# A nanobody against a Photobacterium YqcC-like protein

The starting design is a nanobody that leans mainly on CDR3 to hold its target, a YqcC-like domain-containing protein from Photobacterium. All structures and outcomes here are computed predictions, with no experiment behind them.

Target: MDRARHCHQLLEKLATVLQENGYWETKSPSVEALSSSQPFAIDTLRCEQWLQWVFIPKLSHLIAMNMALPAAFEISPYVEEAMKEAKGLVAILAVTRELDQLFKSK

Starting binder: QVQLVESGGALVQPGGSLRLSCAASGFTELLVYASWYRQAPGKEREWVAAIRIYRGTTSYEDSVKGRFTISRDDARNTVYLQMNSLKPEDTAVYYCARLSLEGFITDRYWGQGTQVTVSS

This is the structural model for those sequences.
């Protein structure tokens, strides 16, 4: 399975898991919050908001436009710490760990 | 050069108290979480407590709730673990961990560990 198609499937799965656990918001954060210059928008967004409003849309856009995907990333350590004791963490980590593995640096 | 240094481990009797410290130095990147883990002989390293820098929220593994308290001193870039009502099953090497973020990459850093022994 090519990496873009696999990534797309995992992003859909991640969105589903976020929805099933009650994290999916209908009202977007402010433009200022979305424009954070800090990694993971750590100063303005909760982890689940960053996943819904920044991470998923960014990668989905790259895939939809047939643009280059990141060479590597690793987000699960942040998700694990930010959502420690949160509802649905196990299910969310299962997906983000698959994403991390798919984008593992050589 | 980045460094995490734990201190405060000792031999104590059951019911005793200890305060562990973890000082961070040499980091230029954003450090956003501090955690304590422990590893007993022959076991896997396990999470004990965490503190989130932006909100100051704390979380604890069930077996230590009410007995252990994680706190921080941002001026000294130091995190503490106050351990009260210590039990023999708390015997372990205690490790400090810090999480740094840059772009889409997260890095976890570990200290060298400090030995806590609880026995009569």
């Amino acid at each position: 399975m090519d990496r873009a198609r696999h990534c797309h499937q995992l992003l859909e799965k991640l969105a589903t898991v976020l929805q099933e656990n009650g994290y999916w918001e209908t009202k977007s954060p402010s433009v200022e919050a979305l424009s954070s210059s800090q990694p993971f928008a750590i100063d303005t967004l909760r982890c689940e908001q960053w996943l819904q409003w920044v991470f998923i849309p960014k990668l989905s856009h790259l895939i939809a436009m047939n643009m280059a995907l990141p060479a590597a990333f690793e987000i699960s350590p942040y998700v694990e710490e930010a959502m420690k004791e949160a509802k649905g963490l196990v299910a969310i980590l299962a997906v983000t760990r698959e994403l991390d593995q798919l984008f593992k640096s050589k | 050069q980045v460094q995490l240094v734990e201190s405060g481990g000792a031999l104590v009797q059951p019911g005793g108290s200890l305060r562990l410290s973890c000082a961070a130095s040499g980091f230029t990147e954003l450090l956003v979480y501090a955690s304590w883990y422990r590893q007993a002989p022959g076991k896997e390293r396990e999470w004990v407590a965490a503190i989130r820098i932006y909100r100051g929220t704390t979380s604890y593994e069930d077996s230590v709730k009410g007995r252990f308290t994680i706190s921080r001193d941002d001026a000294r870039n130091t995190v503490y673990l106050q351990m009260n009502s210590l039990k023999p099953e708390d015997t372990a090497v205690y490790y400090c961990a810090r999480l740094s973020l840059e772009g889409f990459i997260t890095d976890r850093y570990w200290g060298q560990g400090t030995q806590v022994t609880v026995s009569s």

Numbering is sequential along each chain and follows no antibody scheme. In CDR3, binder Phe104 sits among target Trp50, Phe55, Lys58, Pro70 and Phe73, and the backbones of binder Phe104 and Thr106 hydrogen-bond to that of target Glu74. Binder Leu30, Val32, Tyr54 and Leu101 cover the target loop from Pro39 to Asp43. Binder Tyr33 and Leu99 rest on the target helix bearing Tyr78, whose Glu80 and Glu81 pair with binder Arg108. Each round mutates the template, meaning the best design so far.

## CDR3 and the neighboring loops

Round 1 changes threonine 106 to histidine, and this variant loses predicted affinity. Binder Thr106 lies against target Phe40, Pro77 and Tyr78, with its hydroxyl bonded to the Glu74 backbone. The histidine variant cannot be placed reliably, but a ring is probably too bulky for so enclosed a spot. Threonine stays.

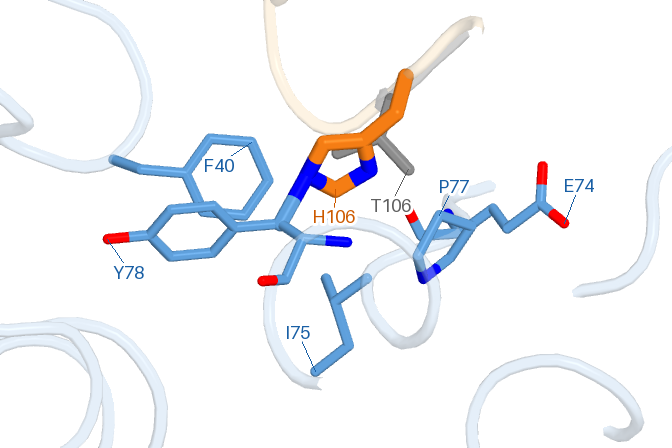
Threonine 106 to histidine, with the old side chain in gray, the new one in orange, and target residues including Phe40, Glu74 and Tyr78 in blue. Only one of the repeated predictions is pictured each time, with dashes for its possible hydrogen bonds; the text counts only contacts that most of the models share.

Round 2 takes glycine 103 to aspartate, which weakens the modelled association relative to the template. Binder Gly103 only grazes target Pro39 and Phe40, and the variant gives no dependable structure, so contacts explain little. The loop may tolerate a charge poorly here, and the mutation is dropped.

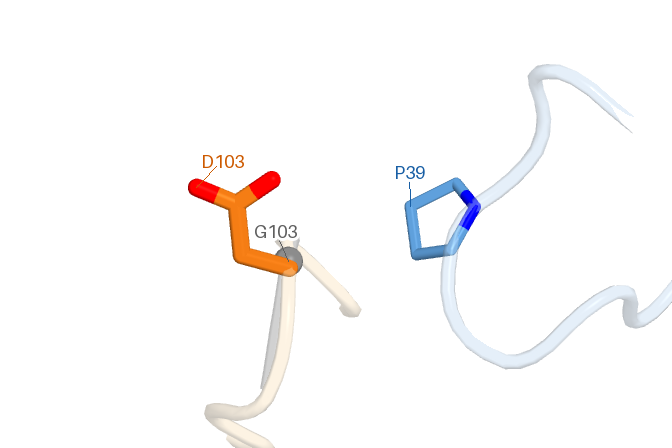
Glycine 103 to aspartate, beside target Pro39.

When round 3 mutates tyrosine 54 to methionine, the predicted complex is weaker. The tyrosine ring in CDR2 covers target Ile42 and Asp43. Where methionine would sit is uncertain, though a wholly nonpolar side chain may be a poor match for this partly acidic stretch. The template keeps tyrosine.

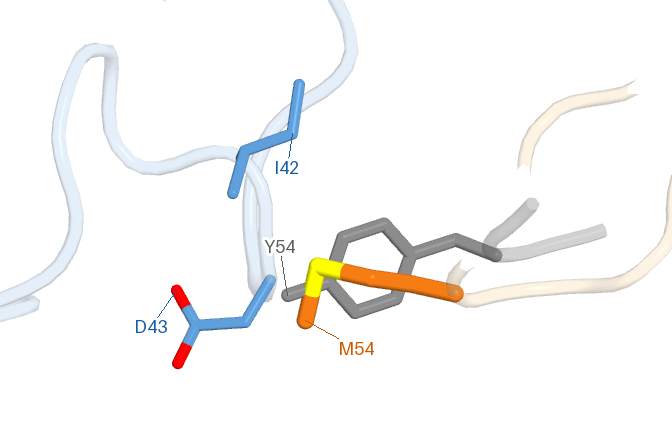
Tyrosine 54 to methionine, with target Ile42 and Asp43.

Round 4 combines arginine 52 to tyrosine with phenylalanine 104 to methionine, and the model puts affinity far lower than before. Binder Arg52 has no consistent partner at this stage, whereas Phe104 occupies the pocket lined by target Trp50, Phe55 and Phe73. Taking a ring from that pocket could be costly, but the variant's pose is unresolved and either mutation may be responsible. Neither is kept.

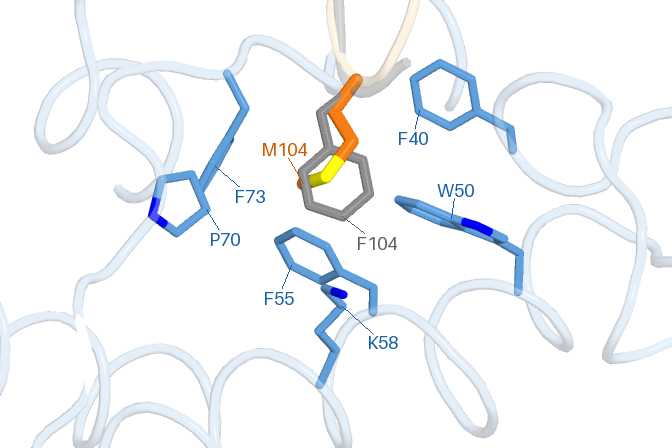
Phenylalanine 104 to methionine, among target Trp50, Phe55, Lys58 and Phe73.

Round 5 brings tyrosine 33 to proline; the binder is now expected to bind much less readily. Binder Tyr33 lies along target Tyr78, Glu81 and Ala82, and the variant finds no convincing placement. Proline removes both the ring and a backbone NH, so it may disturb the end of CDR1 as well as the interface. It is discarded.

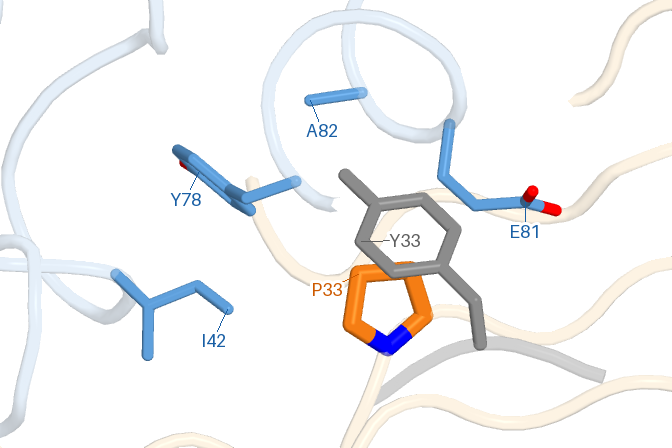
Tyrosine 33 to proline, facing target Ile42, Tyr78, Glu81 and Ala82.

In round 6, the threonine 106 to serine variant gains predicted affinity. Serine keeps the contacts with target Phe40 and Tyr78 and the hydrogen bonds to Glu74, gives up Pro77, and adds a bond to the Tyr78 backbone. Either that bond or the room freed by losing a methyl group could account for the gain. Ser106 enters the template.

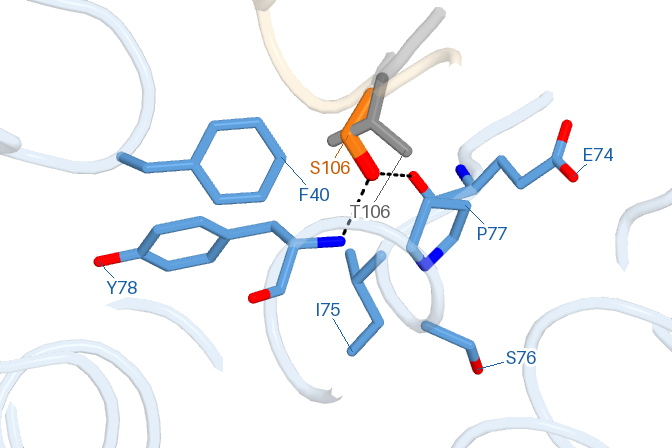
Threonine 106 to serine, with target Phe40, Glu74, Pro77 and Tyr78.

Round 7 changes tyrosine 54 to arginine, which hardly alters the computed association. Arginine lets go of target Ile42 and Asp43 and finds no lasting replacement, while binder Leu30 picks up target Pro39 again. Since the ring can go without a clear penalty, methionine's result may reflect its lack of polarity, although the contacts do not settle this. Tyr54 remains.

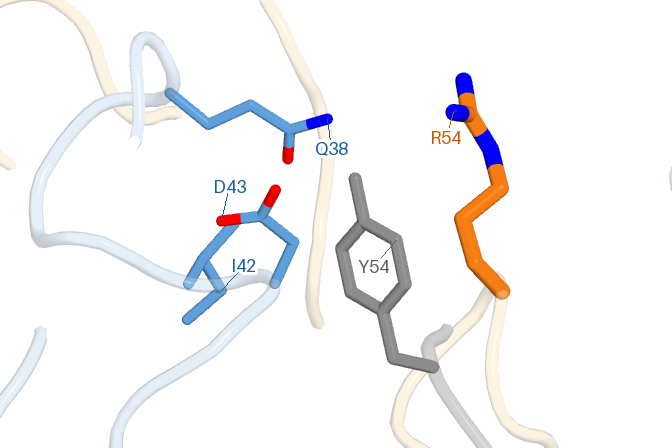
Tyrosine 54 to arginine, near target Gln38, Ile42 and Asp43.

## The aromatic pocket and the target's Pro39 loop

When round 8 introduces leucine 99 to isoleucine and phenylalanine 104 to tryptophan, the modelled complex is tighter. In the template, binder Phe104 touches target Trp50, Lys58 and Phe73; tryptophan also reaches Phe55 and Leu59, preserving the backbone bond to Glu74. Binder Ile99 holds target Pro77 and Glu81 but loses Tyr78. Fuller occupation of a hydrophobic pocket is an attractive explanation, though the two effects cannot be separated. Both mutations are carried forward.

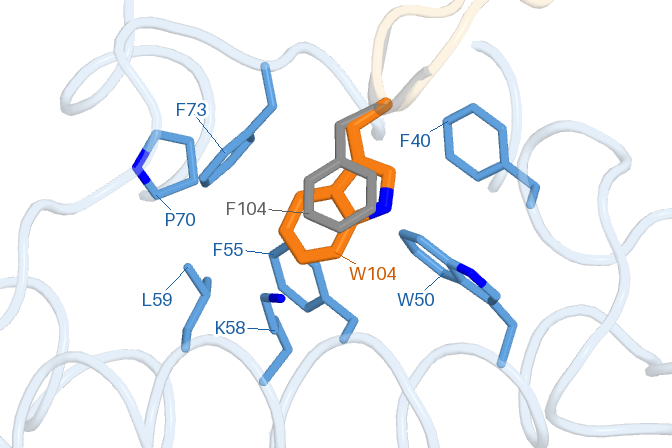
Phenylalanine 104 to tryptophan, among target Trp50, Phe55, Lys58, Leu59 and Phe73.

Round 9 pairs tyrosine 54 to histidine with serine 106 to glutamate, and the model suggests a steep fall in affinity. No trustworthy pose emerges. Glutamate would push a long, charged side chain into serine's niche by target Phe40 and Tyr78, while histidine would alter the contact with target Ile42 and Asp43. Either could contribute, and both are dropped.

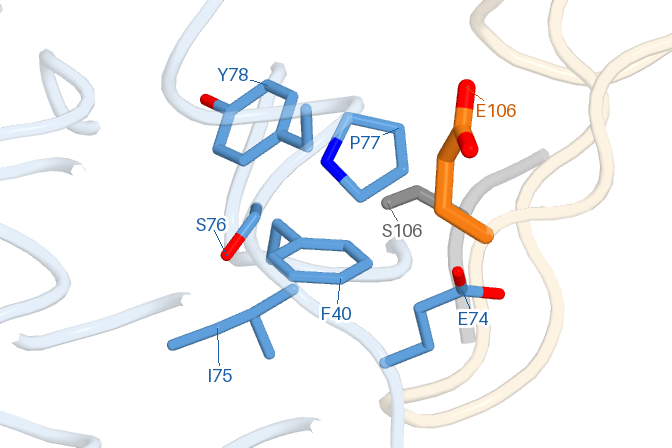
Serine 106 to glutamate, with target Phe40 and the stretch from Glu74 to Tyr78.

Round 10 trims leucine 101 to alanine; the binder is now predicted to bind far more readily. Alanine still meets target Pro39 and Phe40 but no longer reaches Ile42 or Tyr78. Meanwhile binder Arg52 leaves the backbone of target Ala82, settles against Ile42 and hydrogen-bonds to the backbones of Ile42 and Leu45. The likely reading is that leucine occupies space the arginine can use better, since a guanidinium group is well suited to a loop's carbonyl oxygens. Ala101 joins the template.

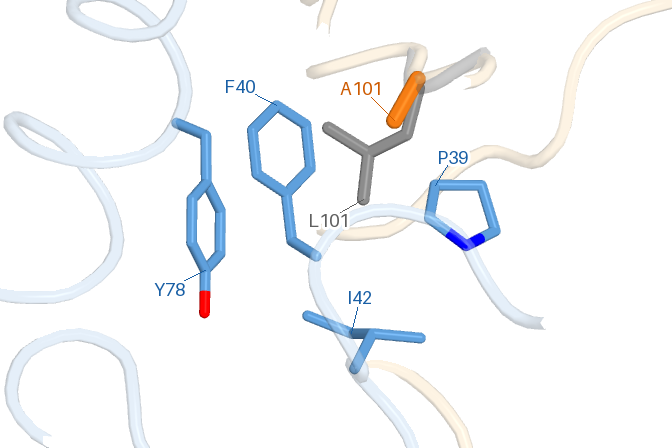
Leucine 101 to alanine, beside target Pro39, Phe40, Ile42 and Tyr78.

The round 11 variant, carrying isoleucine 99 to proline and glycine 103 to tryptophan, loses a great deal of predicted affinity. In this template binder Ile99 touches target Pro77, Tyr78 and Glu81, and binder Gly103 skims target Pro39 and Phe40. The variant's position is unclear. A constrained proline or a large ring in place of glycine could each distort CDR3, and neither is retained.

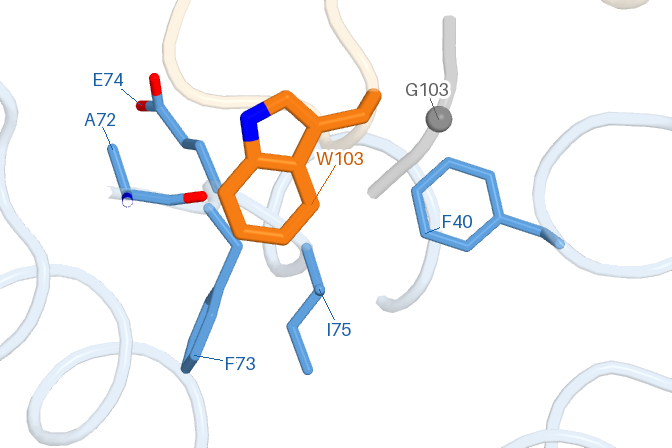
Glycine 103 to tryptophan, with the variant laid onto the earlier design's pose near target Phe40 and Ala72 to Ile75.

## Around the target's Tyr78

For round 12, tyrosine 33 to histidine, the model leaves affinity far below the template's. Histidine touches the same target residues, Tyr78, Glu81 and Ala82, and the visible difference lies mainly at binder Arg52, which abandons target Ile42 and Leu45 and returns to Ala82. This suggests that tyrosine helps hold the arginine toward the loop, so a mutation can keep its own partners and still upset a neighbor. Tyr33 stays.

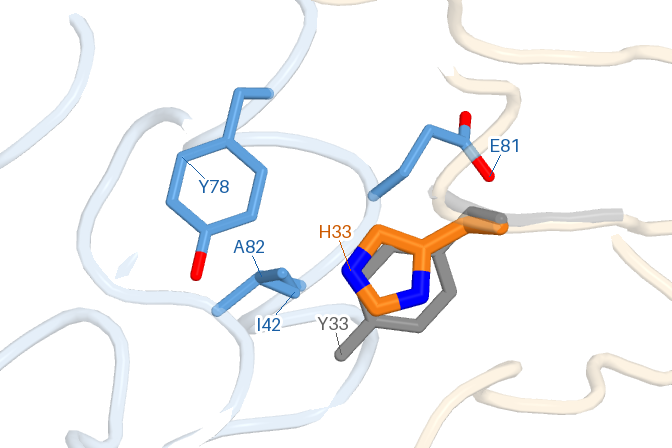
Tyrosine 33 to histidine, with target Ile42, Tyr78, Glu81 and Ala82.

When round 13 changes serine 106 to alanine, the complex is predicted to be about as tight as before. Alanine loses the hydroxyl's bonds to target Glu74 and Tyr78, keeps the backbone pairing with Glu74 and adds contact with Pro77; binder Ile99 slips off target Tyr78. The hydroxyl thus looks dispensable, making small size the likelier reason for serine's advantage over threonine. The template keeps serine.

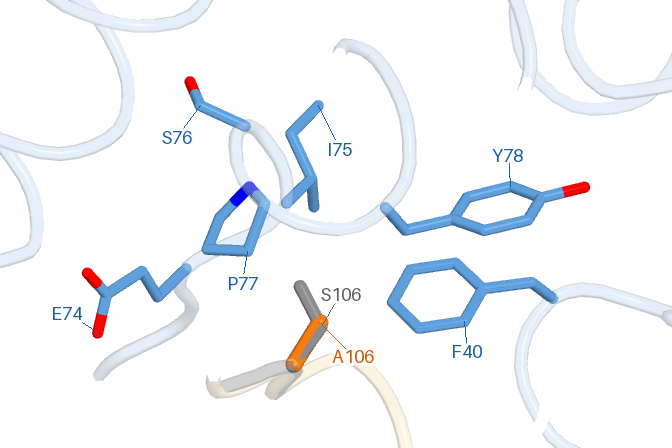
Serine 106 to alanine, beside target Phe40, Glu74, Pro77 and Tyr78.

In round 14, the model suggests that glycine 103 to serine leaves affinity roughly where it was. Serine, like glycine, merely brushes target Pro39 and Phe40. The position apparently does not require glycine's flexibility, which points to charge or size as the trouble with aspartate. Glycine is retained.

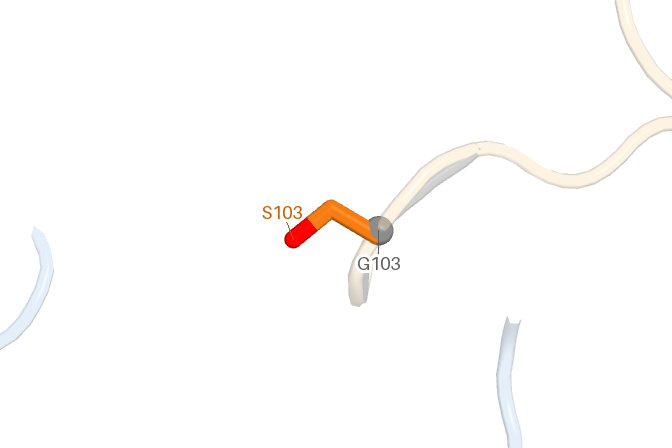
Glycine 103 to serine, with no target residue close enough to be drawn.

Round 15 mutates tyrosine 33 to tryptophan; the binder is now expected to bind less readily. The indole keeps target Tyr78, Glu81 and Ala82 and adds Ile42, but binder Arg52 loses a hydrogen bond to target Tyr78, and binder Lys65 loses a salt bridge to target Glu85. The larger ring seems to gain surface at the expense of polar interactions elsewhere, and it is set aside.

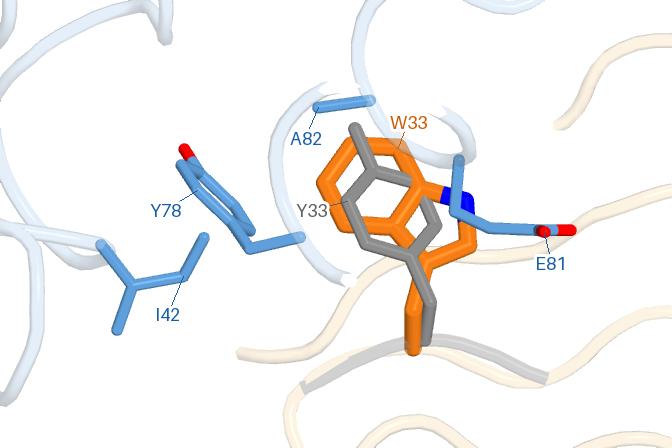
Tyrosine 33 to tryptophan, against target Ile42, Tyr78, Glu81 and Ala82.

## The acidic patch and the edges of the site

The arginine 108 to asparagine variant of round 16 suffers a large loss of predicted affinity. Arginine forms salt bridges with target Glu80 and Glu81, whereas the short, neutral asparagine holds on to nothing consistently. The binder shifts, and its Lys65 parts from target Glu85. A long, positive side chain probably helps fix the nanobody's orientation on this acidic helix. Arg108 stays.

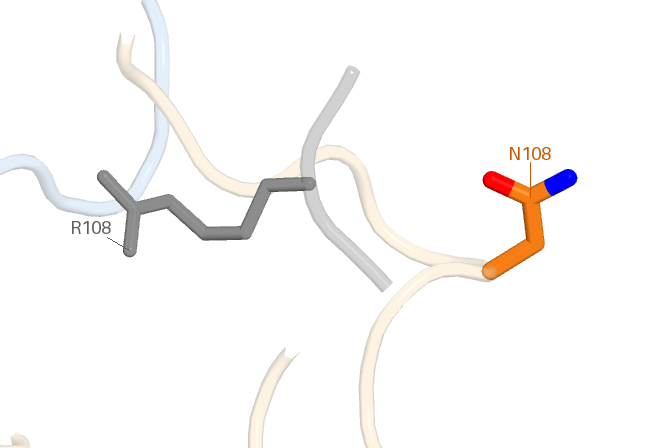
Arginine 108 to asparagine, with the old binder laid onto the new pose and no target residue near enough to be drawn.

Round 17 takes aspartate 107 to arginine, leaving the modelled association essentially unchanged. Aspartate sits near the like-charged target Glu74, while arginine makes only glancing contact with target Pro77, and binder Tyr37 comes to rest against target Glu81. Reversing the charge creates no salt bridge, and the original repulsion may be mild, perhaps screened by solvent. The template is unchanged.

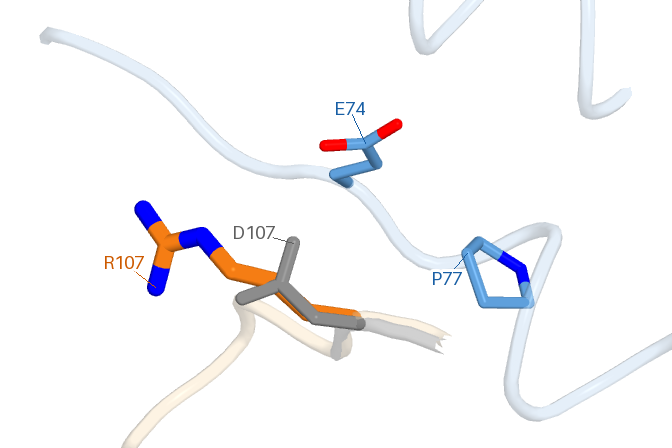
Aspartate 107 to arginine, near target Glu74 and Pro77.

When round 18 introduces leucine 30 to glycine and isoleucine 99 to leucine, the computed complex is far weaker. Glycine gives up target Pro39, and leucine keeps target Pro77 and Tyr78 but loses Glu81. Binder Arg52 and Ile53 lose target Tyr78 and Ile42 respectively, and new bonds from binder Arg55 and Arg108 to the target backbone apparently fail to compensate. A looser CDR1, a poorer fit at position 99, or both could be responsible. Neither mutation is kept.

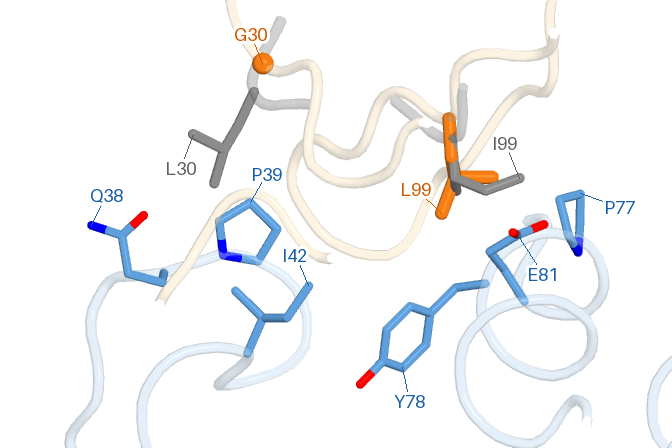
Isoleucine 99 to leucine and leucine 30 to glycine, with target Pro39, Ile42, Pro77, Tyr78 and Glu81.

## The whole interface

The best design overall is the template from round 10, predicted to bind far better than the start. It carries Ile99, Ala101, Trp104 and Ser106, all in CDR3.

Final binder: QVQLVESGGALVQPGGSLRLSCAASGFTELLVYASWYRQAPGKEREWVAAIRIYRGTTSYEDSVKGRFTISRDDARNTVYLQMNSLKPEDTAVYYCARISAEGWISDRYWGQGTQVTVSS

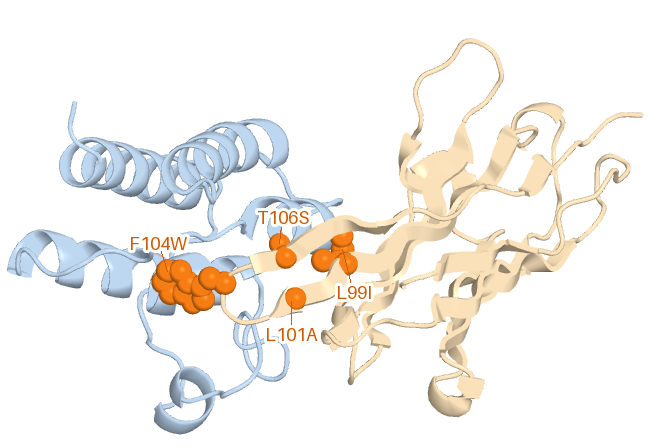
The whole final complex, with the target in pale blue, the binder in pale orange and the side chains that differ from the start as orange spheres.

The predictions favor a CDR3 that pairs its backbone with target Glu74 and places a large aromatic at binder position 104, in the pocket around target Trp50, Phe55 and Phe73. Tryptophan there and isoleucine at 99 are supported as a pair. Nearby, the binder does better with small residues: serine or alanine at 106, and alanine at 101, which appears to let its Arg52 reach the target loop. Against the acidic helix, the preferred binder residues are arginine at 108 and tyrosine at 33, where both smaller and larger rings fare worse.

The binder has some latitude for arginine at 54 or 107 and serine at 103. The predictions argue against bulk at 101 or 106, aspartate at 103, methionine at 54, proline at 33 and loss of the long, positive side chain at 108. Glycine at 30 and proline at 99 are also suspect, though each appears only alongside another mutation.